The target was a DUF4440 domain-containing protein from Rhizorhabdus.

Target sequence: MDEQSLIAAEHRRRRLSVEGDAAGLEAMMADGFYYAHLNGLTDDRESYLARIRAGEVHYTTMTAHDLDAHLIGSAGWIRGVSRVGYRRPDTGEEGLAETLFLSVWAHEDGGWRIAAYASTQLPAQG

Starting minibinder sequence: RRWRRRRRRRRRDGGAVDDDIIAVAEAALAHLEQQYERFGGEDAEVYSFFINFLKFFLDNYRR

Computed backbone of the complex, before any changes:
């Protein structure tokens, strides 16, 4: 396990989210997975997967750039910039946002599993 | 008869993975707190947000 494999796991998680591949996501999520949104909304592993399975939101893009990865033993964390596009099929609502993010990962069973994710608005310029 | 007890025990006895997750979150928290103390300024809200996130994550993990 190394920095490049950790970064690849972050990109793979994002690709699977855009594809709506709940089974692929489940295979790379820790049991204690925790996702925090700026507005106080949270997900755990089951609520995140349920949202993907139900198609309540369709991710049109979920790329990441300016990544820094930090390894600590069999674990690591990443920070960077996330670009997320989405559409809500039931209302027609759509959005595209660029945010700062932090993700926490643990390496187990021969692969990386995401344990936590949070994102927040980019700071205002000036 | 023992189905709920197994669940509670597994949650606490998921120890190796839980210990790794806790250690990683605590290390990230310590790193961010060090950066916040050292470099504050215009990025302070960003560090504070992630610091608070990790604290909430750790607190919930112990329930």
């Amino acid at each position: 396990m190394d920095e490049q494999s950790l970064i690849a796991a972050e990109h793979r998680r994002r690709r699977l989210s855009v594809e709506g591949d709940a089974a692929g996501l489940e295979a790379m999520m820790a049991d204690g997975f925790y996702y925090a949104h700026l507005n106080g909304l949270t997900d755990d592993r089951e609520s995140y997967l349920a949202r993907i399975r139900a198609g309540e939101v369709h991710y049109t893009t979920m790329t990441a750039h300016d990544l820094d990865a930090h390894l600590i033993g069999s674990a690591g964390w990443i920070r960077g910039v996330s670009r997320v596009g989405y559409r809500r099929p039931d209302t027609g609502e759509e959005g595209l946002a660029e945010t700062l993010f932090l993700s926490v990962w643990a390496h187990e069973d021969g692969g990386w599993r995401i344990a936590a994710y949070a994102s927040t608005q980019l700071p205002a310029q000036g | 008869r023992r189905w709920r007890r197994r669940r509670r025990r597994r949650r606490r006895d998921g120890g190796a993975v839980d210990d790794d997750i806790i250690a990683v979150a605590e290390a990230a928290l310590a790193h961010l707190e060090q950066q916040y103390e050292r470099f504050g300024g215009e990025d302070a809200e960003v560090y504070s947000f992630f610091i608070n996130f990790l604290k909430f994550f750790l607190d919930n993990y112990r329930r």

All structures and outcomes described here were computed predictions, and none was tested in the laboratory.

## Design 1: Ala28→Lys

Ala28, in the binder's first helix, lay against the target's Trp77 and was changed to lysine. The result was a large predicted loss of binding, and the starting sequence remained the working design. The variant could not be placed on the target with confidence. A long, charged side chain probably did not fit where a methyl group had met the indole ring.

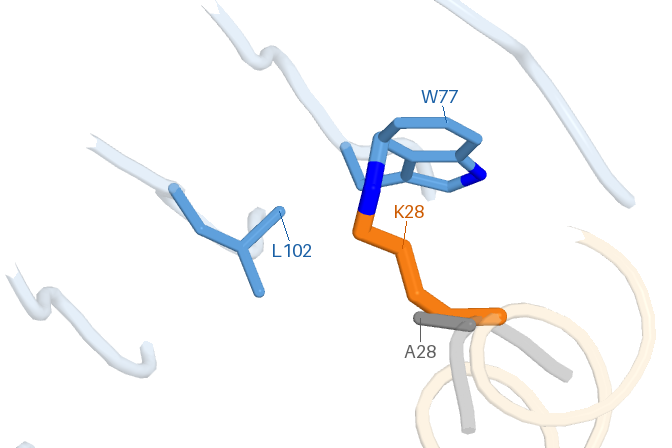
Ala28→Lys near target Trp77 and Leu102, with the old side chain in gray, the new one in orange and the target's residues in blue. Each close-up shows one of several predicted models, with close polar atoms joined by dashes; the description keeps to bonds found in a majority of the models.

## Design 2: Val24→Asp

One helical turn earlier, the binder's Val24 rested on the target's Ala75 and Gly76. Changing it to aspartate was predicted to diminish binding sharply. No reliable binding arrangement emerged. These small target residues offered no countercharge, so a carboxylate would likely have given up water with little in return.

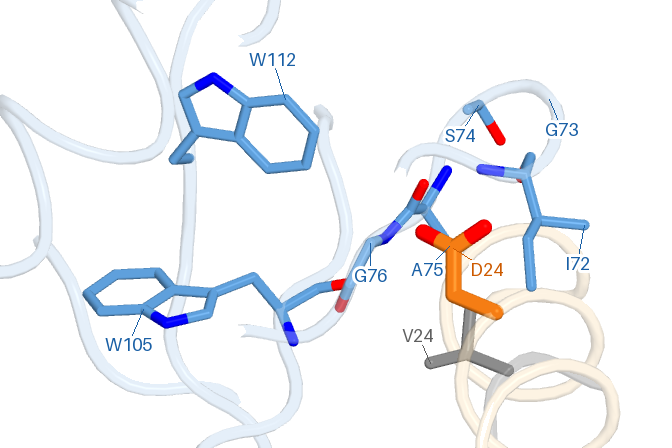
Val24→Asp laid onto the working design's pose, near target Ile72, Ala75 and Gly76.

## Design 3: Val46→Ala

Val46, in the binder's second helix, contacted the target's Leu100 and Pro123 and was shortened to alanine. This gave a predicted gain, and the variant became the working design. Ala46 only grazed target Leu100, Thr120 and Gln121. In the first helix, Asp20 gained contact with target Gly73, while Ile21 lost target Ala115. Removing the branched side chain may have let the binder settle differently, though the local contacts alone did not explain the gain.

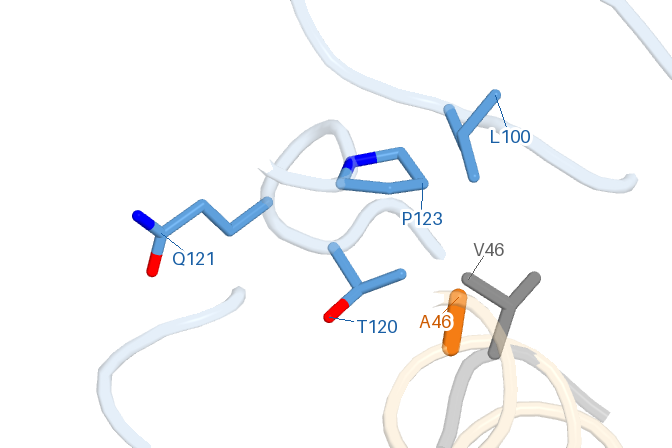
Val46→Ala beside target Leu100, Thr120, Gln121 and Pro123.

## Design 4: Phe53→Val

Phe53, also in the second helix, spread across the target's strand residues Tyr34, Ala36, Ala116, Tyr117 and Ala118. A heavy predicted loss followed its change to valine. The binder no longer had a well-defined position. The alanines probably formed a low, nonpolar floor that a phenyl ring could cover and a short, branched side chain could not.

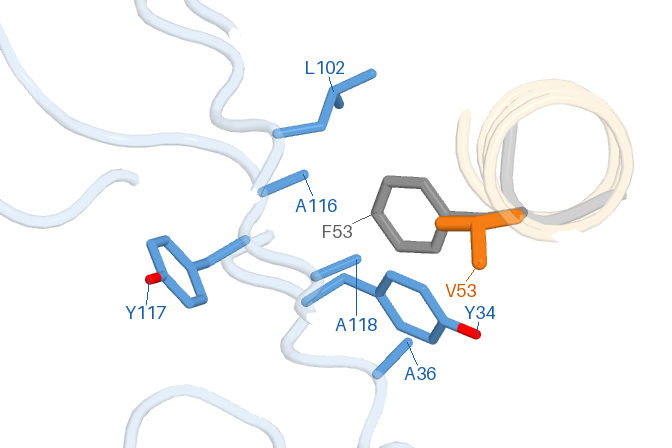
Phe53→Val with target Tyr34, Ala36 and Ala116 to Ala118.

## Design 5: Arg9→Gly, Phe49→Ser and Phe53→Leu

Arg9→Gly altered a binder loop residue with no lasting target contact. Phe49→Ser removed a ring from the target's Ser119 and Thr120, and Phe53→Leu removed the ring over the alanine-rich patch. Together they were predicted to diminish binding greatly, and the placement became uncertain. Losing two neighboring aromatic groups was the likeliest cause, although their shares could not be separated.

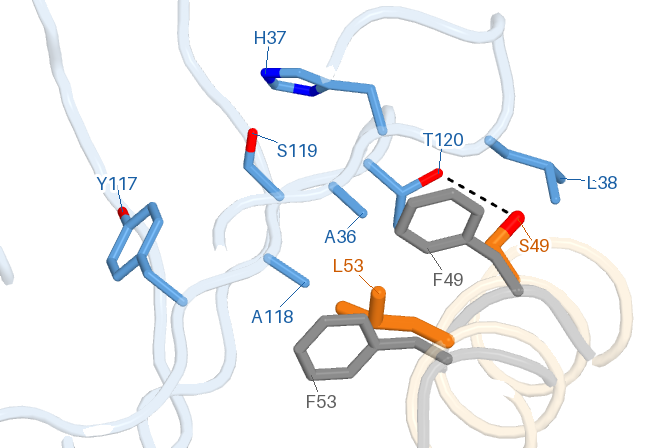
Phe53→Leu and Phe49→Ser near target Ala36, Ala118, Ser119 and Thr120.

## Design 6: Phe49→Leu, Leu54→Met and Phe56→Tyr

Three changes fell in the second helix: Phe49→Leu against the target's Ser119 and Thr120, Leu54→Met against its Leu102, and Phe56→Tyr against its Tyr34. The combination brought a predicted loss. Leu49 kept only Thr120, Met54 just brushed Leu102 and Val104, and Tyr56 still met Tyr34. The binder's Phe50 picked up target Ser119, but looser packing at positions 49 and 54 may have outweighed this.

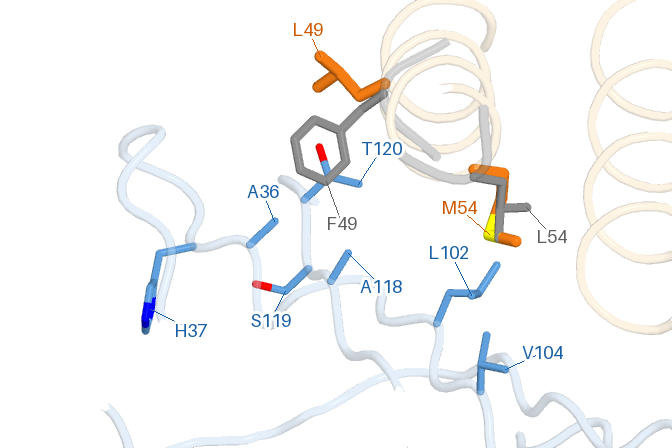
Phe49→Leu and Leu54→Met with target Leu102, Val104, Ser119 and Thr120.

## Design 7: Asp13→Tyr and Phe49→Tyr

Asp13→Tyr changed a binder loop residue that had no regular partner, while Phe49→Tyr added a hydroxyl to the ring on the target's Ser119 and Thr120. The pair was predicted to diminish binding. Tyr13 found no partner either. Tyr49 kept the packing and formed hydrogen bonds to the backbone of target His37 and Ser119, so the contacts did not account for the loss. Such bonds may do no more than replace those a hydroxyl made with water.

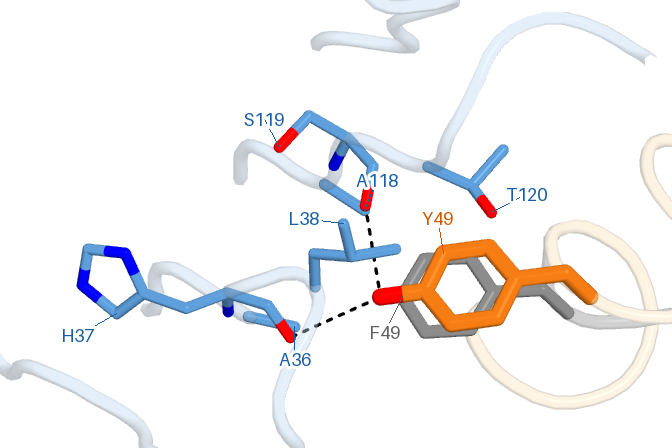
Phe49→Tyr near target His37, Ser119 and Thr120.

## Design 8: Val24→Gln, Leu32→Trp and Phe49→Lys

In the working design, Val24 touched the target's Ile72, Ala75, Gly76 and Trp77, Leu32 skimmed its Leu102, and Phe49 covered its Ser119 and Thr120. They became glutamine, tryptophan and lysine, respectively. The predicted loss was large, with no dependable model of the complex. A longer polar group at 24 echoed the earlier aspartate, but extra bulk at 32 or a charge at 49 could also have been responsible.

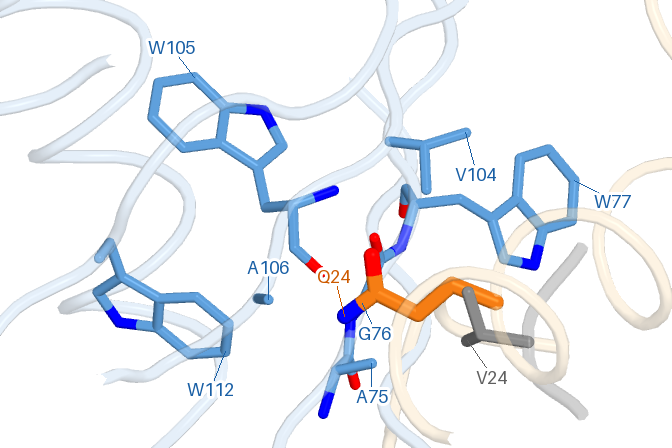
Val24→Gln laid onto the working design's pose, near target Ala75, Gly76 and Trp77.

## Design 9: Phe53→Trp

The binder's Phe53, lying on the target's Tyr34, Ala36 and Ala116 to Ala118, was enlarged to tryptophan. This was predicted to diminish binding. The indole kept most of those contacts and reached target Leu102, but lost Tyr34. Taken with the valine result, this suggested a site that needed a broad side chain and matched the phenyl ring's shape better than the indole's.

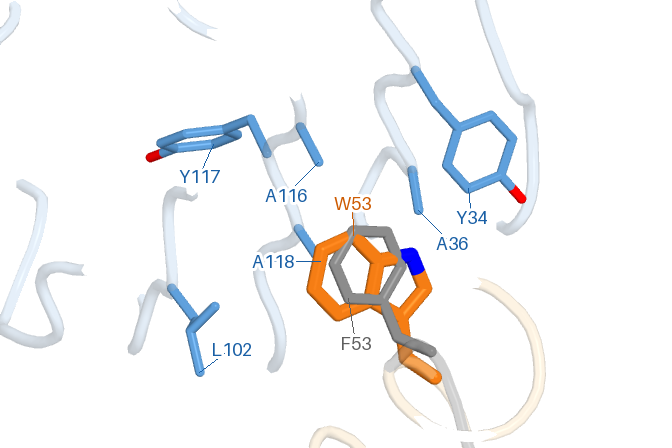
Phe53→Trp among target Tyr34, Ala36, Leu102 and Ala116 to Ala118.

## Design 10: Asp43→Leu

Asp43, at the start of the binder's second helix, leaned on the target's loop residue Pro123. Changing it to leucine produced a predicted loss. Leu43 still met Pro123, and the binder's Arg10 gained a salt bridge to target Asp31, so the contacts gave no clear reason. Aspartate often stabilizes the first turn of a helix, and that benefit may have been lost.

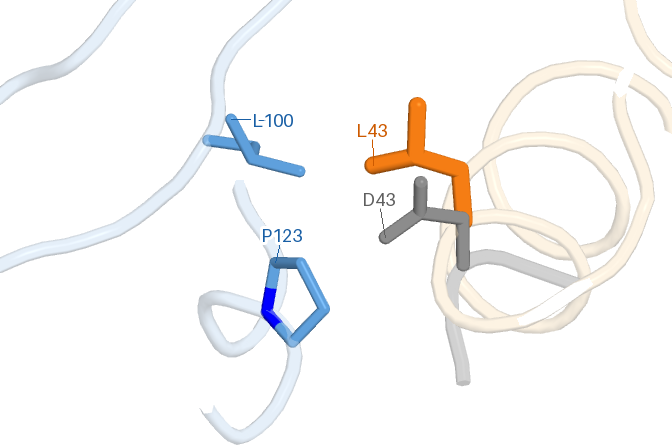
Asp43→Leu beside target Leu100 and Pro123.

## Design 11: Arg6→Asn

Arg6, in the binder's arginine-rich loop, formed a salt bridge with the target's Asp44 and was changed to asparagine. Predicted binding was essentially unchanged, and the working design was kept. Asn6 made no persistent contact. The bridge apparently contributed little, as is common for exposed ion pairs on flexible segments.

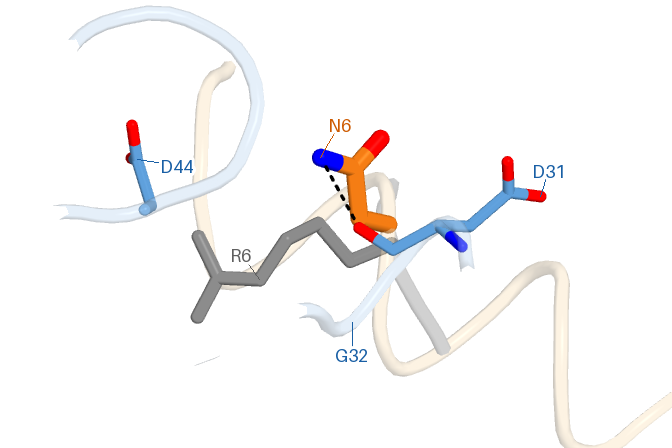
Arg6→Asn near target Asp31, Gly32 and Asp44.

## Design 12: Glu42→Ile, Ala46→Met and Phe53→Tyr

The binder's Glu42, in light contact with the target's Pro123, Ala124 and Gly126, became isoleucine. Ala46, just reaching target Leu100, Thr120 and Gln121, became methionine, and Phe53 on the alanine-rich patch became tyrosine. A predicted loss resulted. Ile42 rested on Pro123 and Met46 on Leu100, while Tyr53 kept its packing and added hydrogen bonds to the backbone of target Tyr34 and Tyr117. Renewed bulk at 46 or the cost of burying a hydroxyl may have offset these contacts.

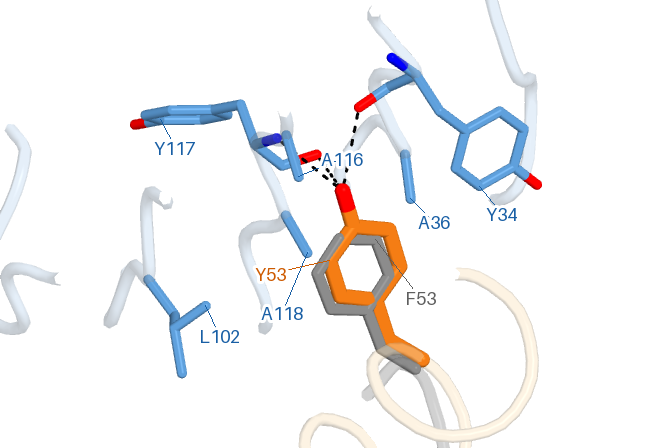
Phe53→Tyr with target Tyr34, Ala36, Tyr117 and Ala118.

## Design 13: Val24→Ala and Leu32→Tyr

In the first helix, Val24→Ala trimmed the side chain facing the target's Ile72, Ala75, Gly76 and Trp77, and Leu32→Tyr enlarged one that hardly reached its Leu102. The pair was predicted to boost binding greatly, and both changes entered the working design. Ala24 touched only Gly76, while Tyr32 lay against Trp77 and Leu102. The binder's His31, Phe50 and Phe53 gained target Arg79, Ser119 and Leu102, respectively. Alanine may have let the helix sit closer while tyrosine filled a gap, but neither was tested alone.

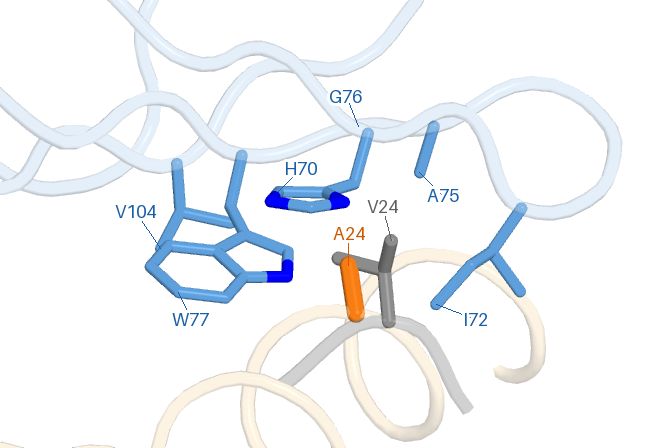
Val24→Ala facing target Ile72, Ala75, Gly76 and Trp77.

## Design 14: Arg4→Lys, Ala27→Gln and Asp43→Met

Arg4→Lys changed a binder loop residue without a stable contact. Ala27→Gln lengthened a side chain that grazed the target's Ile72 and Trp77, and Asp43→Met replaced the one on its Pro123. The set gave a predicted gain and was carried forward. Gln27 both lay against Trp77 and hydrogen-bonded to it, Met43 kept Pro123, and Lys4 brushed target Tyr34. The binder's Ala23 gained target Ile72, while Tyr32 lost Trp77 and Phe50 lost Ser119. The glutamine's hold on Trp77 was a plausible contributor, though its effect was not isolated.

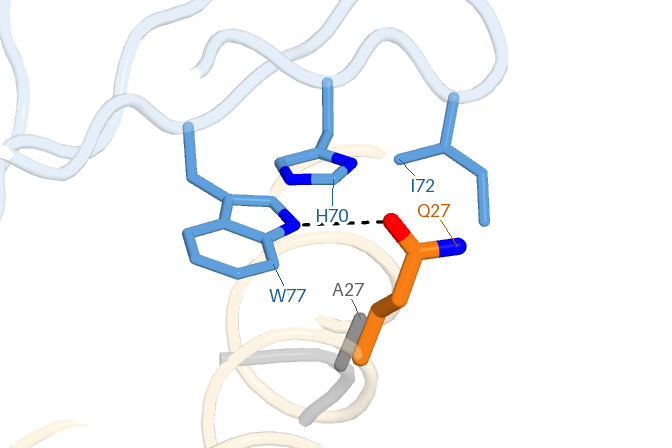
Ala27→Gln beside target His70, Ile72 and Trp77.

## Design 15: Ala24→Arg

The binder's Ala24, seated on the target's Gly76, was changed to arginine. Binding was predicted to diminish steeply, and the binder found no convincing position. Glycine lets a partner helix approach the strand's backbone closely, which probably left no room for a long, charged side chain. With aspartate also disfavored, neither charge appeared to suit this site.

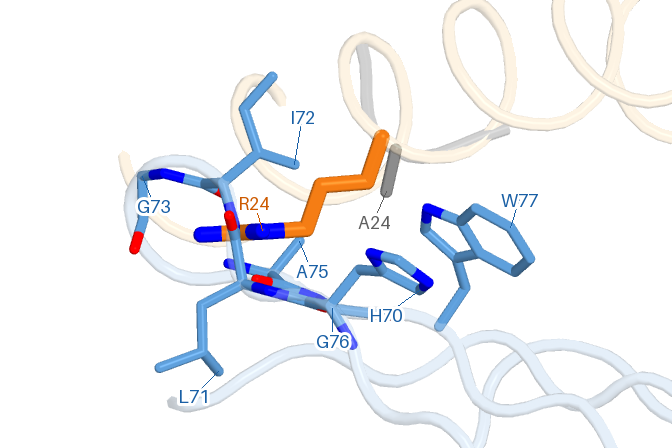
Ala24→Arg laid onto the working design's pose, near target Ile72, Ala75, Gly76 and Trp77.

## Design 16: Gln27→Val and Ala28→Val

The binder's Gln27 and Ala28 both contacted the target's Trp77, the glutamine also through a hydrogen bond. Changing both to valine led to a large predicted loss. No trustworthy complex was obtained. Valine could not supply the side-chain hydrogen bond at 27 and may have crowded the indole at 28. Two adjacent β-branched residues could also have destabilized the helix.

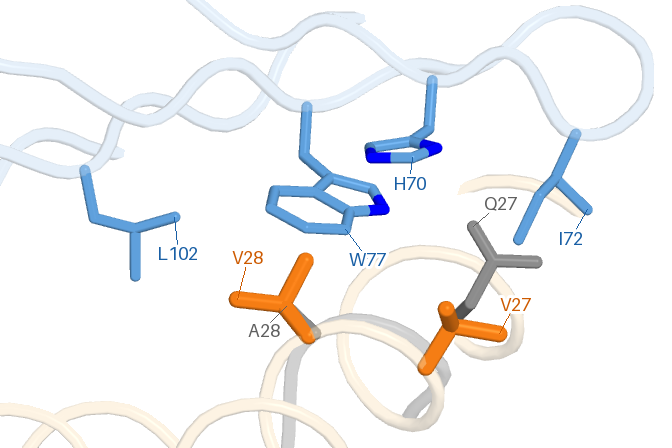
Gln27→Val and Ala28→Val near target Ile72, Trp77 and Leu102.

## Design 17: Arg12→Phe and Phe50→Asp

Arg12→Phe replaced a binder loop residue in faint contact with the target's Asp31. Phe50→Asp replaced a ring nestled among its Leu100, Phe101, Leu102, Ala118 and Thr120. The pair was predicted to diminish binding severely and was not kept. Phe12 made no lasting contact, and the binder shifted, with Asp50 forming a salt bridge to target Arg79. Contacts along the first helix rearranged, and the binder's Trp3 left target Tyr34. One ion pair probably could not make up for uncovering a broad nonpolar patch.

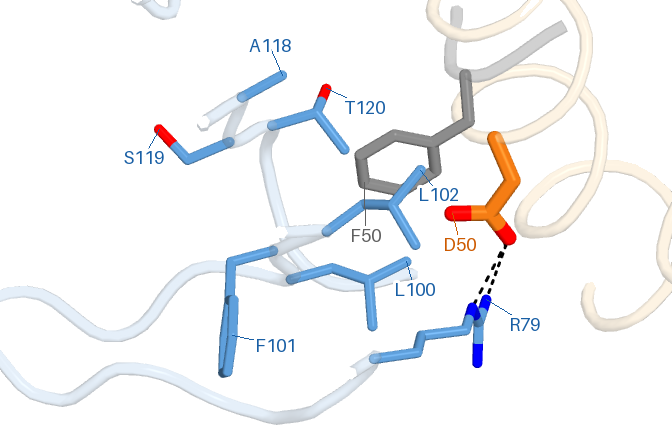
Phe50→Asp with target Arg79, Leu100, Leu102, Ala118 and Thr120.

## What the predictions favored

Design 14 was the best overall, with a confidently modelled interface and a large predicted gain over the start. It carried Arg4→Lys, Val24→Ala, Ala27→Gln, Leu32→Tyr, Asp43→Met and Val46→Ala.

Final sequence: RRWKRRRRRRRRDGGAVDDDIIAAAEQALAHYEQQYERFGGEMAEAYSFFINFLKFFLDNYRR

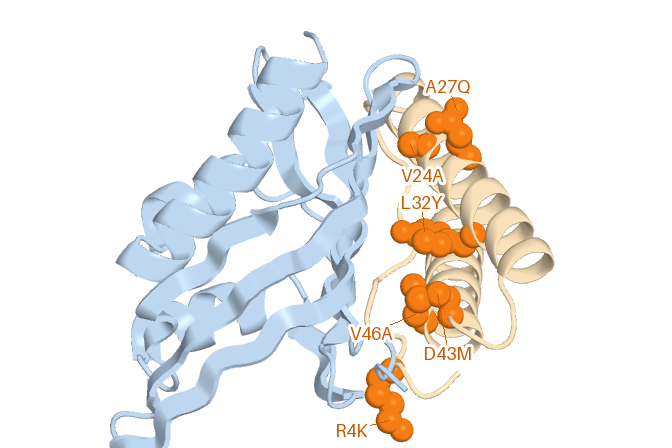
The final complex, with the target in pale blue, the binder in pale orange and the side chains that differ from the start as orange spheres.

The predictions favored two helices laid across the target's strands. On the binder's first helix, that meant alanine at 24 over target Gly76 and at 28 against target Trp77. Glutamine at 27, hydrogen-bonded to Trp77, and tyrosine at 32, on target Leu102, each arrived as part of a favorable combination.

On the second helix, the favored pattern was a small residue at 46 and a cluster of phenylalanines. Phe49 covered target Ser119 and Thr120, Phe50 the patch around Leu100 and Leu102, and Phe53 the surface formed by Tyr34, Ala36, Ala116 and Ala118. The evidence was firmest at 53, where single changes to both a smaller and a larger residue gave predicted losses.

The predictions argued against long or charged side chains at 24 and 28, and against trading the central phenyl rings for smaller or polar groups. Extra hydrogen bonds and loop salt bridges were no dependable route to a predicted gain. What this target appeared to want most was a close fit, with small residues where the helices ran near its surface and phenyl rings over its nonpolar patches.